The target was a lysozyme inhibitor LprI-like N-terminal domain-containing protein from Roseobacteraceae.

Target sequence: MRLVCMFALLAATAPSWAAAQSFPCRSEATQMELTQCAYEDWQAADAELNRAWKIVKPKADRRGQGQGLLQAQRAWLQFRDATCDAERNQYEGGTIAPMIGFACLARVTRTRTQELWQYDY

Starting nanobody, numbered sequentially along the chain: EVQLVESGGGLVQAGGFLRLSCELRGSNFLYSTPAWFRQAPGKEREFVAGMGINAKYAEFVKGRFTISRDNAKSTVYLQMSSLKPEDTAIYFCARVATPTAVDDEDWVDYWGRGTQVTVSS

Backbone model:
């Protein structure tokens, strides 16, 4: 039920990126400004993750499962950095590369936040 | 391998100043969120300052210390002024994996060896 409901709810709660061009930065900005805006978007995604963590981690702790969850989160941090480095490196040497990296970090972070909410502690 | 190399510690008289430096090696400094923590003898390690997009300071050091970064040198600085004997501690450079929870040791993925700061009366 949770997986089925979560799939349906994900479709219902997804940002309207297709309708609103959900990338939050102006298309007319300079590359430097786009990179800064992508970093700020990652910062927003990171804040949401930390809010979820502050709710979910204590629940895991009360069940004696907090260390396992922390270990999973630290493994996810390694994955986040490696996968976004791989994405950024497709543009190595270009001025767009840092923006691509931060956009990836934001996207992967929002996905992880959804996963944290799915834990049933 | 990621390495954090601190320097600039030492003995100084109360009211004096020091500048601590930390070079980040073996990682993309652009993604890094550097921070300073300190540990006085017999006390728990505590947050001093961190540098995501904006600087964040522990309440006890705000106004006396300034954190800054030089991306070209992959280096973060802690300019310490108006030093007090209670500032005596080992100061650790840290890399925090998140830009918004810079004061949370759970998110520190790499620590420096530390540099001693001693403030005499």
């Amino acid at each position: 039920m949770r997986l089925v409901c979560m799939f349906a709810l994900l479709a219902a709660t997804a940002p309207s990126w297709a309708a609103a061009q959900s990338f939050p930065c102006r298309s007319e900005a300079t590359q430097m400004e786009l990179t800064q805006c992508a970093y700020e978007d990652w910062q927003a995604a990171d804040a949401e993750l930390n809010r979820a963590w502050k709710i979910v981690k204590p629940k895991a702790d009360r069940r004696g499962q907090g260390q396992g969850l922390l270990q999973a989160q630290r493994a996810w941090l390694q994955f986040r950095d490696a996968t976004c480095d791989a994405e950024r490196n497709q543009y190595e040497g270009g001025t767009i590369a840092p923006m691509i990296g931060f956009a990836c970090l934001a996207r992967v972070t929002r996905t992880r936040t959804q996963e944290l909410w799915q834990y049933d502690y | 391998e990621v390495q954090l190399v601190e320097s600039g510690g030492g003995l100084v008289q109360a009211g004096g100043f020091l500048r601590l430096s930390c070079e980040l090696r073996g990682s993309n400094f652009l993604y890094s969120t550097p921070a300073w923590f300190r540990q006085a003898p017999g006390k728990e390690r505590e947050f001093v300052a961190g540098m995501g997009i904006n600087a964040k300071y522990a309440e006890f050091v705000k106004g006396r210390f300034t954190i800054s970064r030089d991306n070209a040198k992959s280096t973060v600085y802690l300019q310490m002024s108006s030093l007090k004997p209670e500032d005596t501690a080992i100061y650790f450079c840290a890399r925090v994996a998140t830009p918004t929870a810079v004061d949370d040791e759970d998110w520190v993925d790499y620590w420096g060896r530390g540099t001693q700061v001693t403030v005499s009366s």

All structures and binding changes described here were computed, not measured.

## Variant 1: Ala97Gly

Adding Ala97Gly to the binder's CDR3 was predicted to make binding much tighter. Glycine gave up alanine's contact with target Leu77 but kept the backbone hydrogen bond to target Arg80, and binder Val108 gained one to target Arg74. Glycine's flexibility may have let the loop settle differently, though the contacts hardly explain so large a gain. This variant became the current lead.

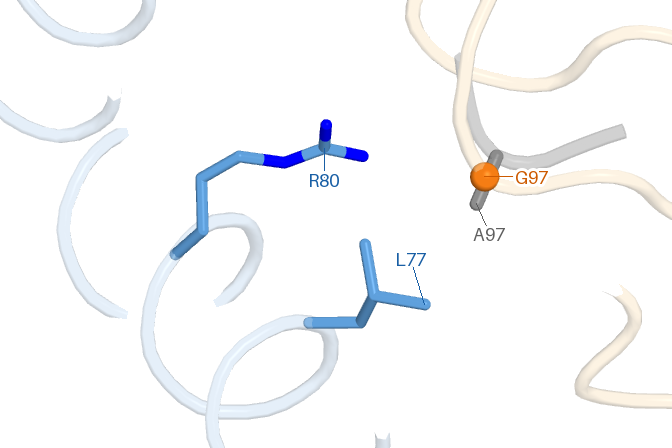
Ala97Gly, with the old side chain in gray, the new residue in orange, and target Leu77 and Arg80 in blue. Here and below, any dashes link polar atoms that lie close in one sampled model; the text counts only contacts that most of the models share.

## Variant 2: Pro34Met and Ile53Gly

Grafting Pro34Met and Ile53Gly onto the current lead loosened its modelled grip. In CDR2, Ile53 had rested against target Gln43, whereas glycine only grazed target Tyr39. CDR1 position 34 made no lasting target contact with either side chain, so any effect there was presumably indirect. The pair was dropped.

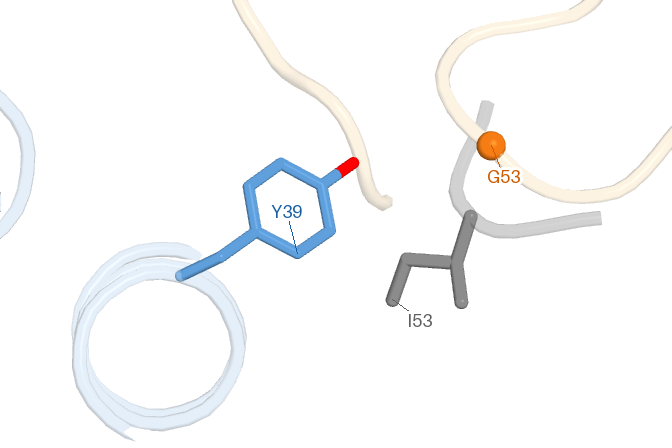
Ile53Gly near target Tyr39, with the old binder overlaid on the new pose.

## Variant 3: Thr98Asp and Asp109Arg

In the computed complex, Thr98Asp with Asp109Arg reduced affinity, and neither CDR3 substitution was kept. Binder Thr98 had hydrogen-bonded to target Asp46 and Asn50. Aspartate kept the Asn50 bond but put a negative charge beside Asp46, probably repelling it. Binder Arg109 formed a salt bridge with target Asp81, but binder Arg95 lost its own, so the bridge merely changed hands.

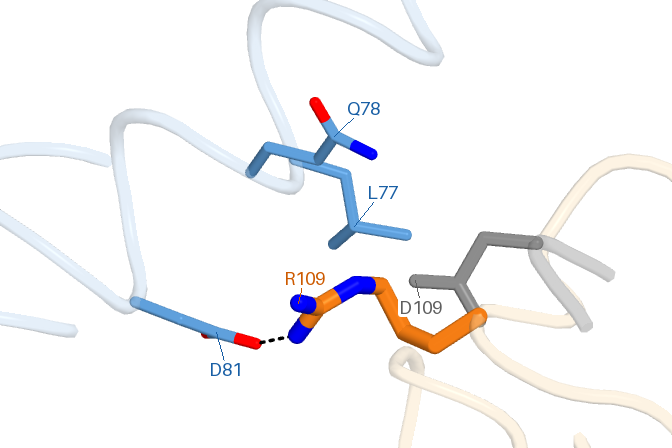
Asp109Arg with target Leu77, Gln78 and Asp81.

## Variant 4: Gly97Ser and Thr98Ser

With Gly97Ser and Thr98Ser, the variant was expected to roughly match the current lead, which stayed in place. Binder Ser98 preserved the hydroxyl and its bonds to target Asp46 and Asn50. Binder Ser97 touched target Leu77 and kept the backbone bond to target Arg80. The binder lost its Arg95 salt bridge and Val108 backbone bond, however, perhaps offsetting the added packing.

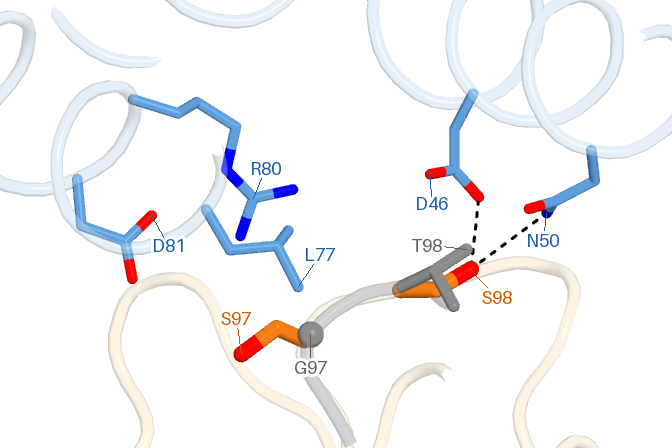
Gly97Ser and Thr98Ser with target Asp46, Asn50, Leu77, Arg80 and Asp81.

## Variant 5: Tyr31Asn and Gly97Met

When Tyr31Asn and Gly97Met went into the binder, predicted affinity fell. In CDR1, Tyr31 had lain against target Asp81 and Leu105 and hydrogen-bonded to target Asp85, while asparagine only brushed target Phe102. Binder Met97 reached target Leu77 and retained the backbone bond. Either substitution could have contributed, and both were discarded.

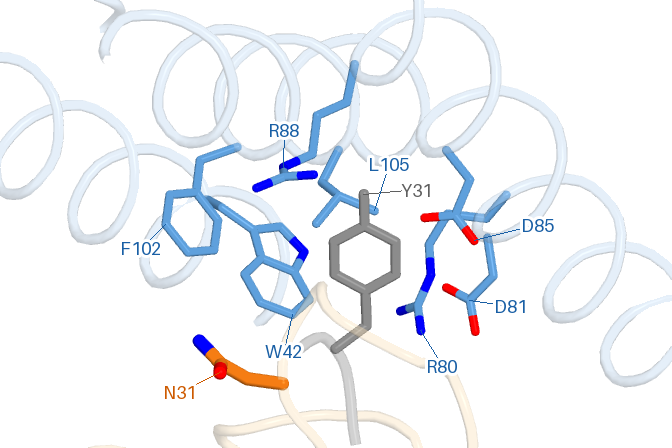
Tyr31Asn with target residues including Asp81, Asp85, Phe102 and Leu105.

## Variant 6: Tyr31Asn

Tyr31Asn alone weakened modelled binding and was not retained. Tyrosine's packing and hydrogen bond gave way to glancing contacts with target Trp42, Asp85, Phe102 and Leu105. A short polar amide seemed a poor match for this partly hydrophobic patch, even without Met97 in the binder.

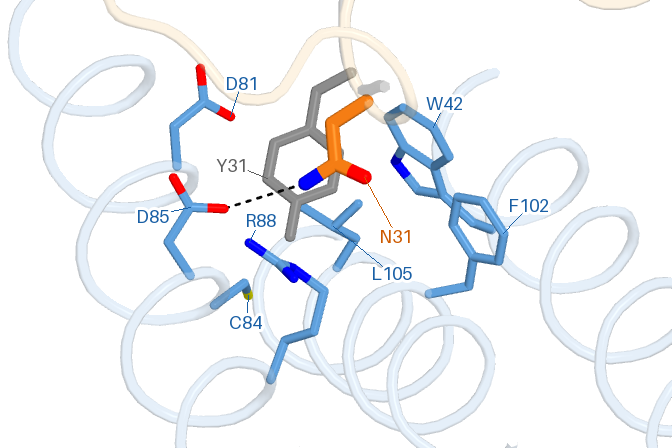
Tyr31Asn with target residues including Trp42, Asp85, Phe102 and Leu105.

## Variant 7: Tyr31Val

Adding Tyr31Val was predicted to make little difference to binding, so the current lead stood. Valine lost the hydrogen bond to target Asp85 but settled against target Phe102. Compared with asparagine, this suggested that nonpolar packing mattered more here than hydrogen-bonding ability.

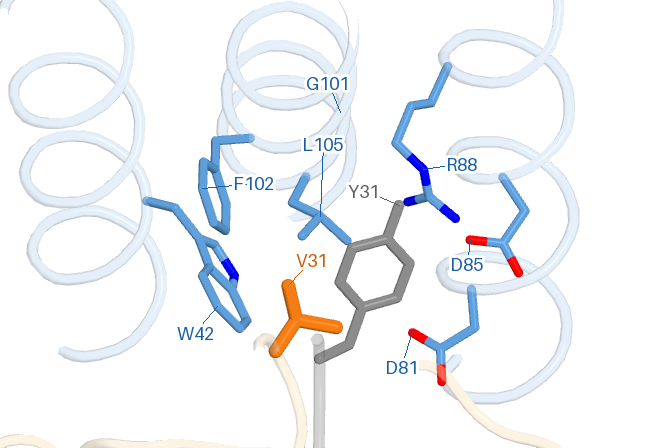
Tyr31Val with target residues including Asp85, Phe102 and Leu105.

## Variant 8: Thr98Tyr and Tyr110Gln

Grafting Thr98Tyr and Tyr110Gln onto CDR3 loosened the binder's computed grip. Binder Tyr98 contacted target Asp46, Leu49, Trp76 and Leu77 and hydrogen-bonded to target Gln73, but threonine's bonds to target Asp46 and Asn50 were gone. Binder position 110 lost only a faint contact with target Gln78. The extra packing apparently did not repay the losses, and the pair was set aside.

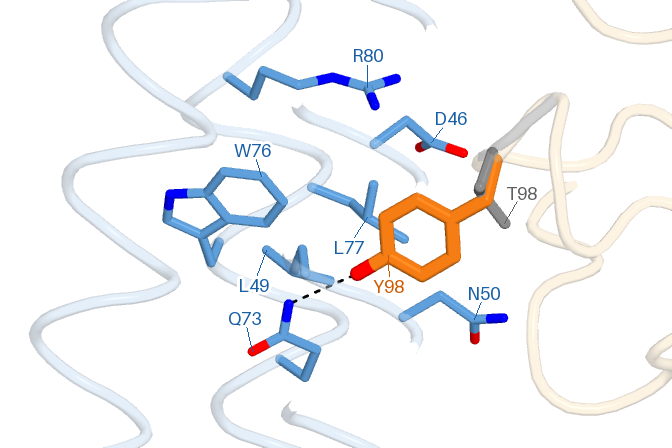
Thr98Tyr with target residues including Asp46, Leu49, Asn50, Gln73 and Leu77.

## Variant 9: Asn28Tyr and Thr100Val

In the modelled complex, Asn28Tyr with Thr100Val lowered affinity, so neither went forward. CDR1 position 28 traded a hydrogen bond to target Asp85 for contact with target Arg88. In CDR3, valine kept threonine's shape, packing and backbone bond, but lacked the hydroxyl that bonded to target Asp46 and Asn50. Lost hydrogen bonds at either site could explain the drop.

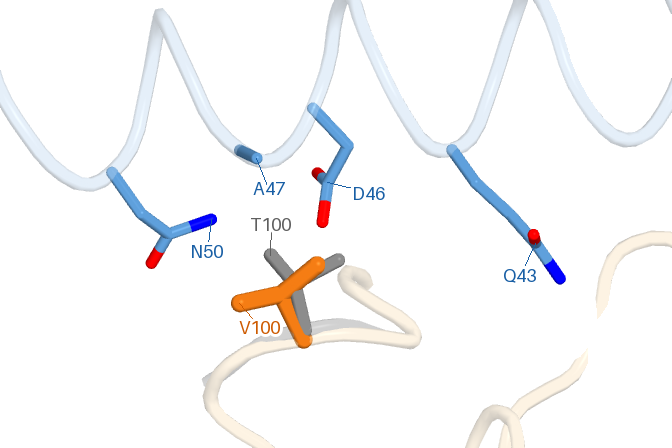
Thr100Val with target Gln43, Asp46, Ala47 and Asn50.

## Variant 10: Arg95Tyr and Gly97Ser

Against a variant carrying Arg95Tyr and Gly97Ser, the current lead was expected to remain the better binder, and it was kept. Tyrosine at CDR3 position 95 removed the salt bridge to target Asp81 and found no stable partner. Binder Ser97 made the same contacts as in variant 4. That cast suspicion on Arg95Tyr, although variant 4 had also lost the bridge without a net penalty.

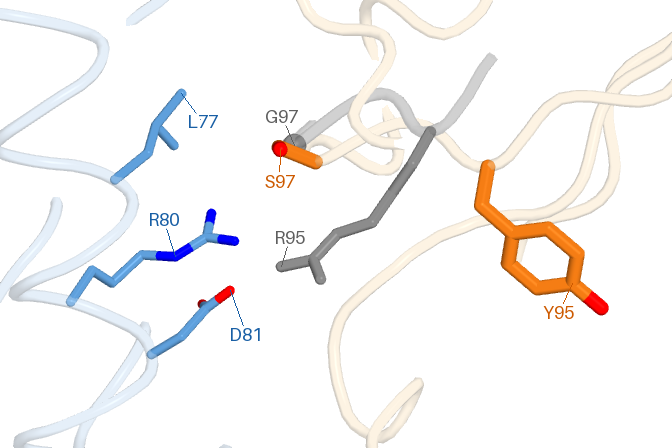
Arg95Tyr and Gly97Ser with target Leu77, Arg80 and Asp81.

## Variant 11: Thr98Tyr and Ala101Thr

When Thr98Tyr and Ala101Thr were put into CDR3, computed affinity fell, and both were dropped. Binder position 101 touched target Asn50 before and after. Binder Tyr98 again exchanged the bonds to target Asp46 and Asn50 for packing and a bond to target Gln73. Tyrosine was thus the likelier cause, though it was never tested alone.

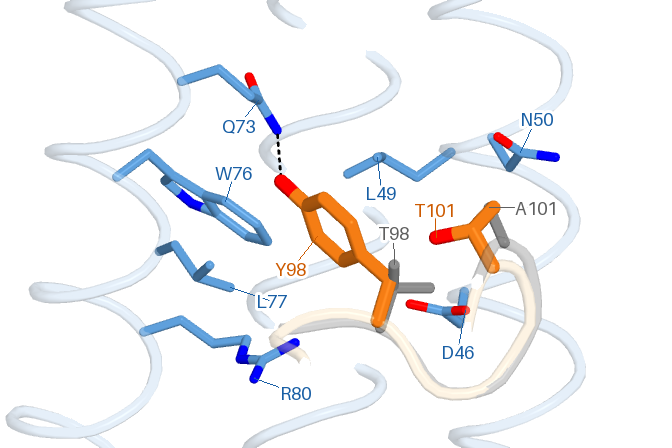
Thr98Tyr and Ala101Thr with target residues including Asp46, Asn50 and Gln73.

## Variant 12: Ile53Gly and Thr98Ser

Ile53Gly with Thr98Ser strengthened predicted binding, making this variant the current lead. Binder Gly53 replaced packing against target Gln43 with a backbone hydrogen bond to target Tyr39, while binder Ser98 kept the bonds to target Asp46 and Asn50. In CDR1, Leu30 and Tyr31 now reached target Pro98.

Smaller side chains may have let the loops seat differently. Each substitution had appeared in an earlier pair without a gain, so neither could take sole credit.

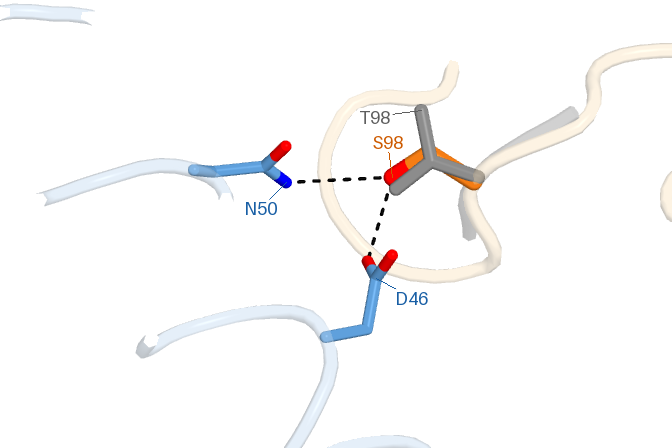
Thr98Ser with target Asp46 and Asn50.

## Variant 13: Pro99Lys

Adding Pro99Lys to CDR3 was predicted to make binding weaker, so proline stayed. Its ring had nestled against target Trp42, Gln43 and Asp46. Lysine instead lay along target Tyr39 and Trp42, with a backbone bond to target Asp46, and CDR1 lost its new contacts with target Pro98. Proline's compact, rigid ring probably helped hold the loop in a suitable shape.

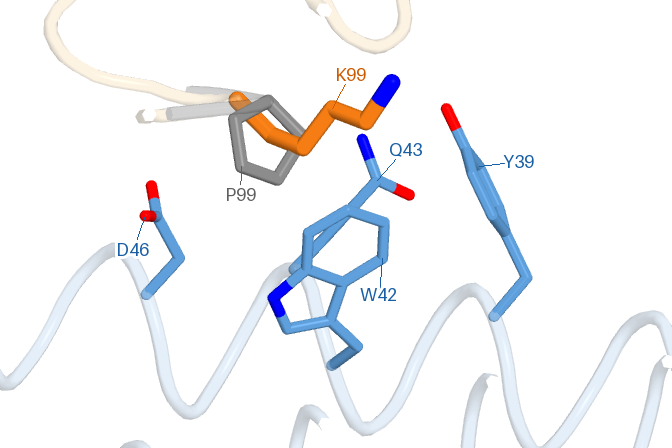
Pro99Lys with target Tyr39, Trp42, Gln43 and Asp46.

## Variant 14: Ser98Asn and Ala101Gln

Grafting Ser98Asn and Ala101Gln onto the current lead greatly loosened its modelled grip, and both were rejected. Binder Asn98 bonded to target Asn50 but no longer to target Asp46. Binder Gln101 made fuller contact with Asn50 than alanine had. Losing the Asp46 bond fitted the earlier pattern at position 98, though it did not explain the size of this drop.

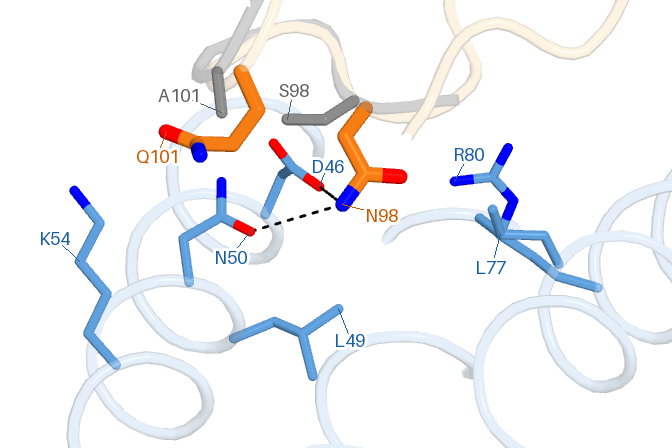
Ser98Asn and Ala101Gln with target residues including Asp46, Asn50 and Lys54.

## Variant 15: Pro34Met and Trp107Arg

In the computed complex, Pro34Met with Trp107Arg reduced affinity, leaving the current lead unchanged. In CDR3, Trp107 had spread across target Leu49, Asn50, Trp53, Gln73 and Leu77, whereas arginine offered only a hydrogen bond to Asn50. Losing that broad aromatic surface was a plausible cause. Binder Met34 again had no lasting target contact, but an indirect cost remained possible.

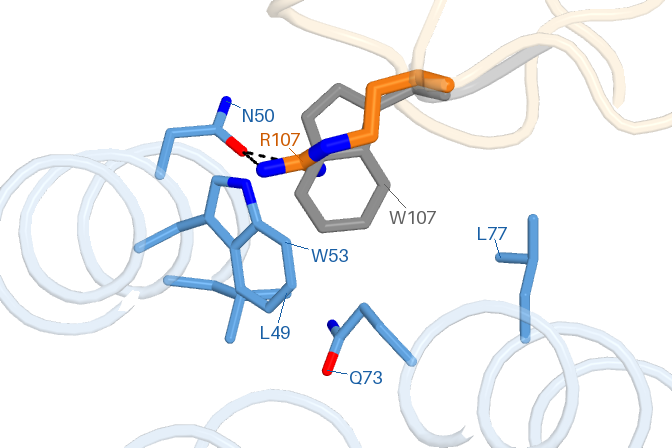
Trp107Arg with target Leu49, Asn50, Trp53, Gln73 and Leu77.

## Variant 16: Tyr31Phe and Asp106Val

Tyr31Phe with Asp106Val strengthened predicted binding, and both were kept. Binder Tyr31 had contacted target Arg88, Pro98 and Phe102. Phenylalanine fitted against target Cys84, Asp85, Arg88, Gly101, Phe102 and Leu105, and binder Asn28 regained its bond to Asp85. In CDR3, Val106 preserved the backbone bond to target Arg74. The broader packing agreed with a nonpolar preference at position 31, but neither substitution was isolated.

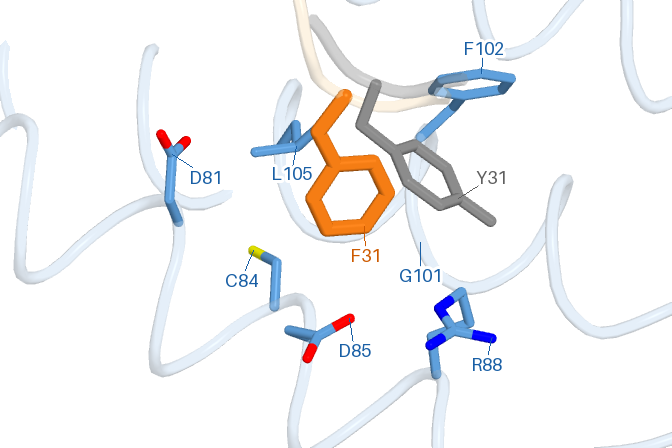
Tyr31Phe with target residues including Cys84, Asp85, Arg88, Phe102 and Leu105.

## What the predictions favored

Variant 16 was the best design overall and was predicted to bind far better than the start. It carried Tyr31Phe, Ile53Gly, Ala97Gly, Thr98Ser and Asp106Val.

Final sequence: EVQLVESGGGLVQAGGFLRLSCELRGSNFLFSTPAWFRQAPGKEREFVAGMGGNAKYAEFVKGRFTISRDNAKSTVYLQMSSLKPEDTAIYFCARVGSPTAVDDEVWVDYWGRGTQVTVSS

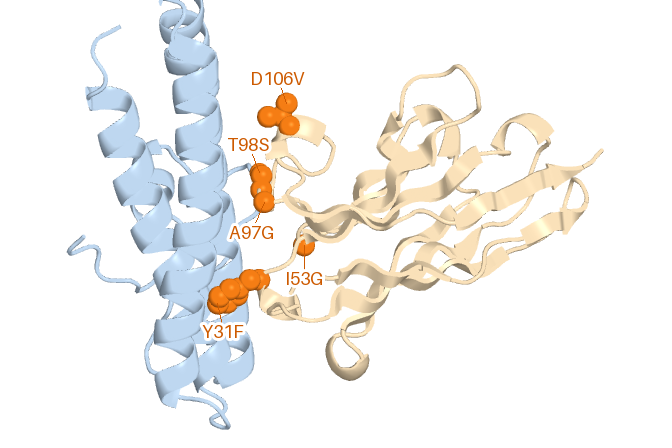
The final complex, with the target pale blue, the binder pale orange and side chains that differ from the start as orange spheres.

The predictions favored a CDR3 with small hydroxyl side chains at positions 98 and 100, bonding to target Asp46 and Asn50, and proline between them. Glycine at binder position 97 gave the clearest individual gain. Binder Trp107 covered the patch around target Trp53 and Leu77, while binder Arg95 paired with target Asp81. Outside CDR3, the models favored a hydrophobic residue at position 31 facing target Phe102, phenylalanine in the best design. Binder Gly53, whose backbone bonded to target Tyr39, was favored in combination with Ser98.

The clearest choices to avoid in the binder were asparagine at 31 and lysine at 99. With less certainty, because the substitutions came in pairs, the predictions also disfavored acidic, amide or bulky side chains at 98, methionine at 34, and removal of the Thr100 hydroxyl, the Arg95 charge or the Trp107 ring.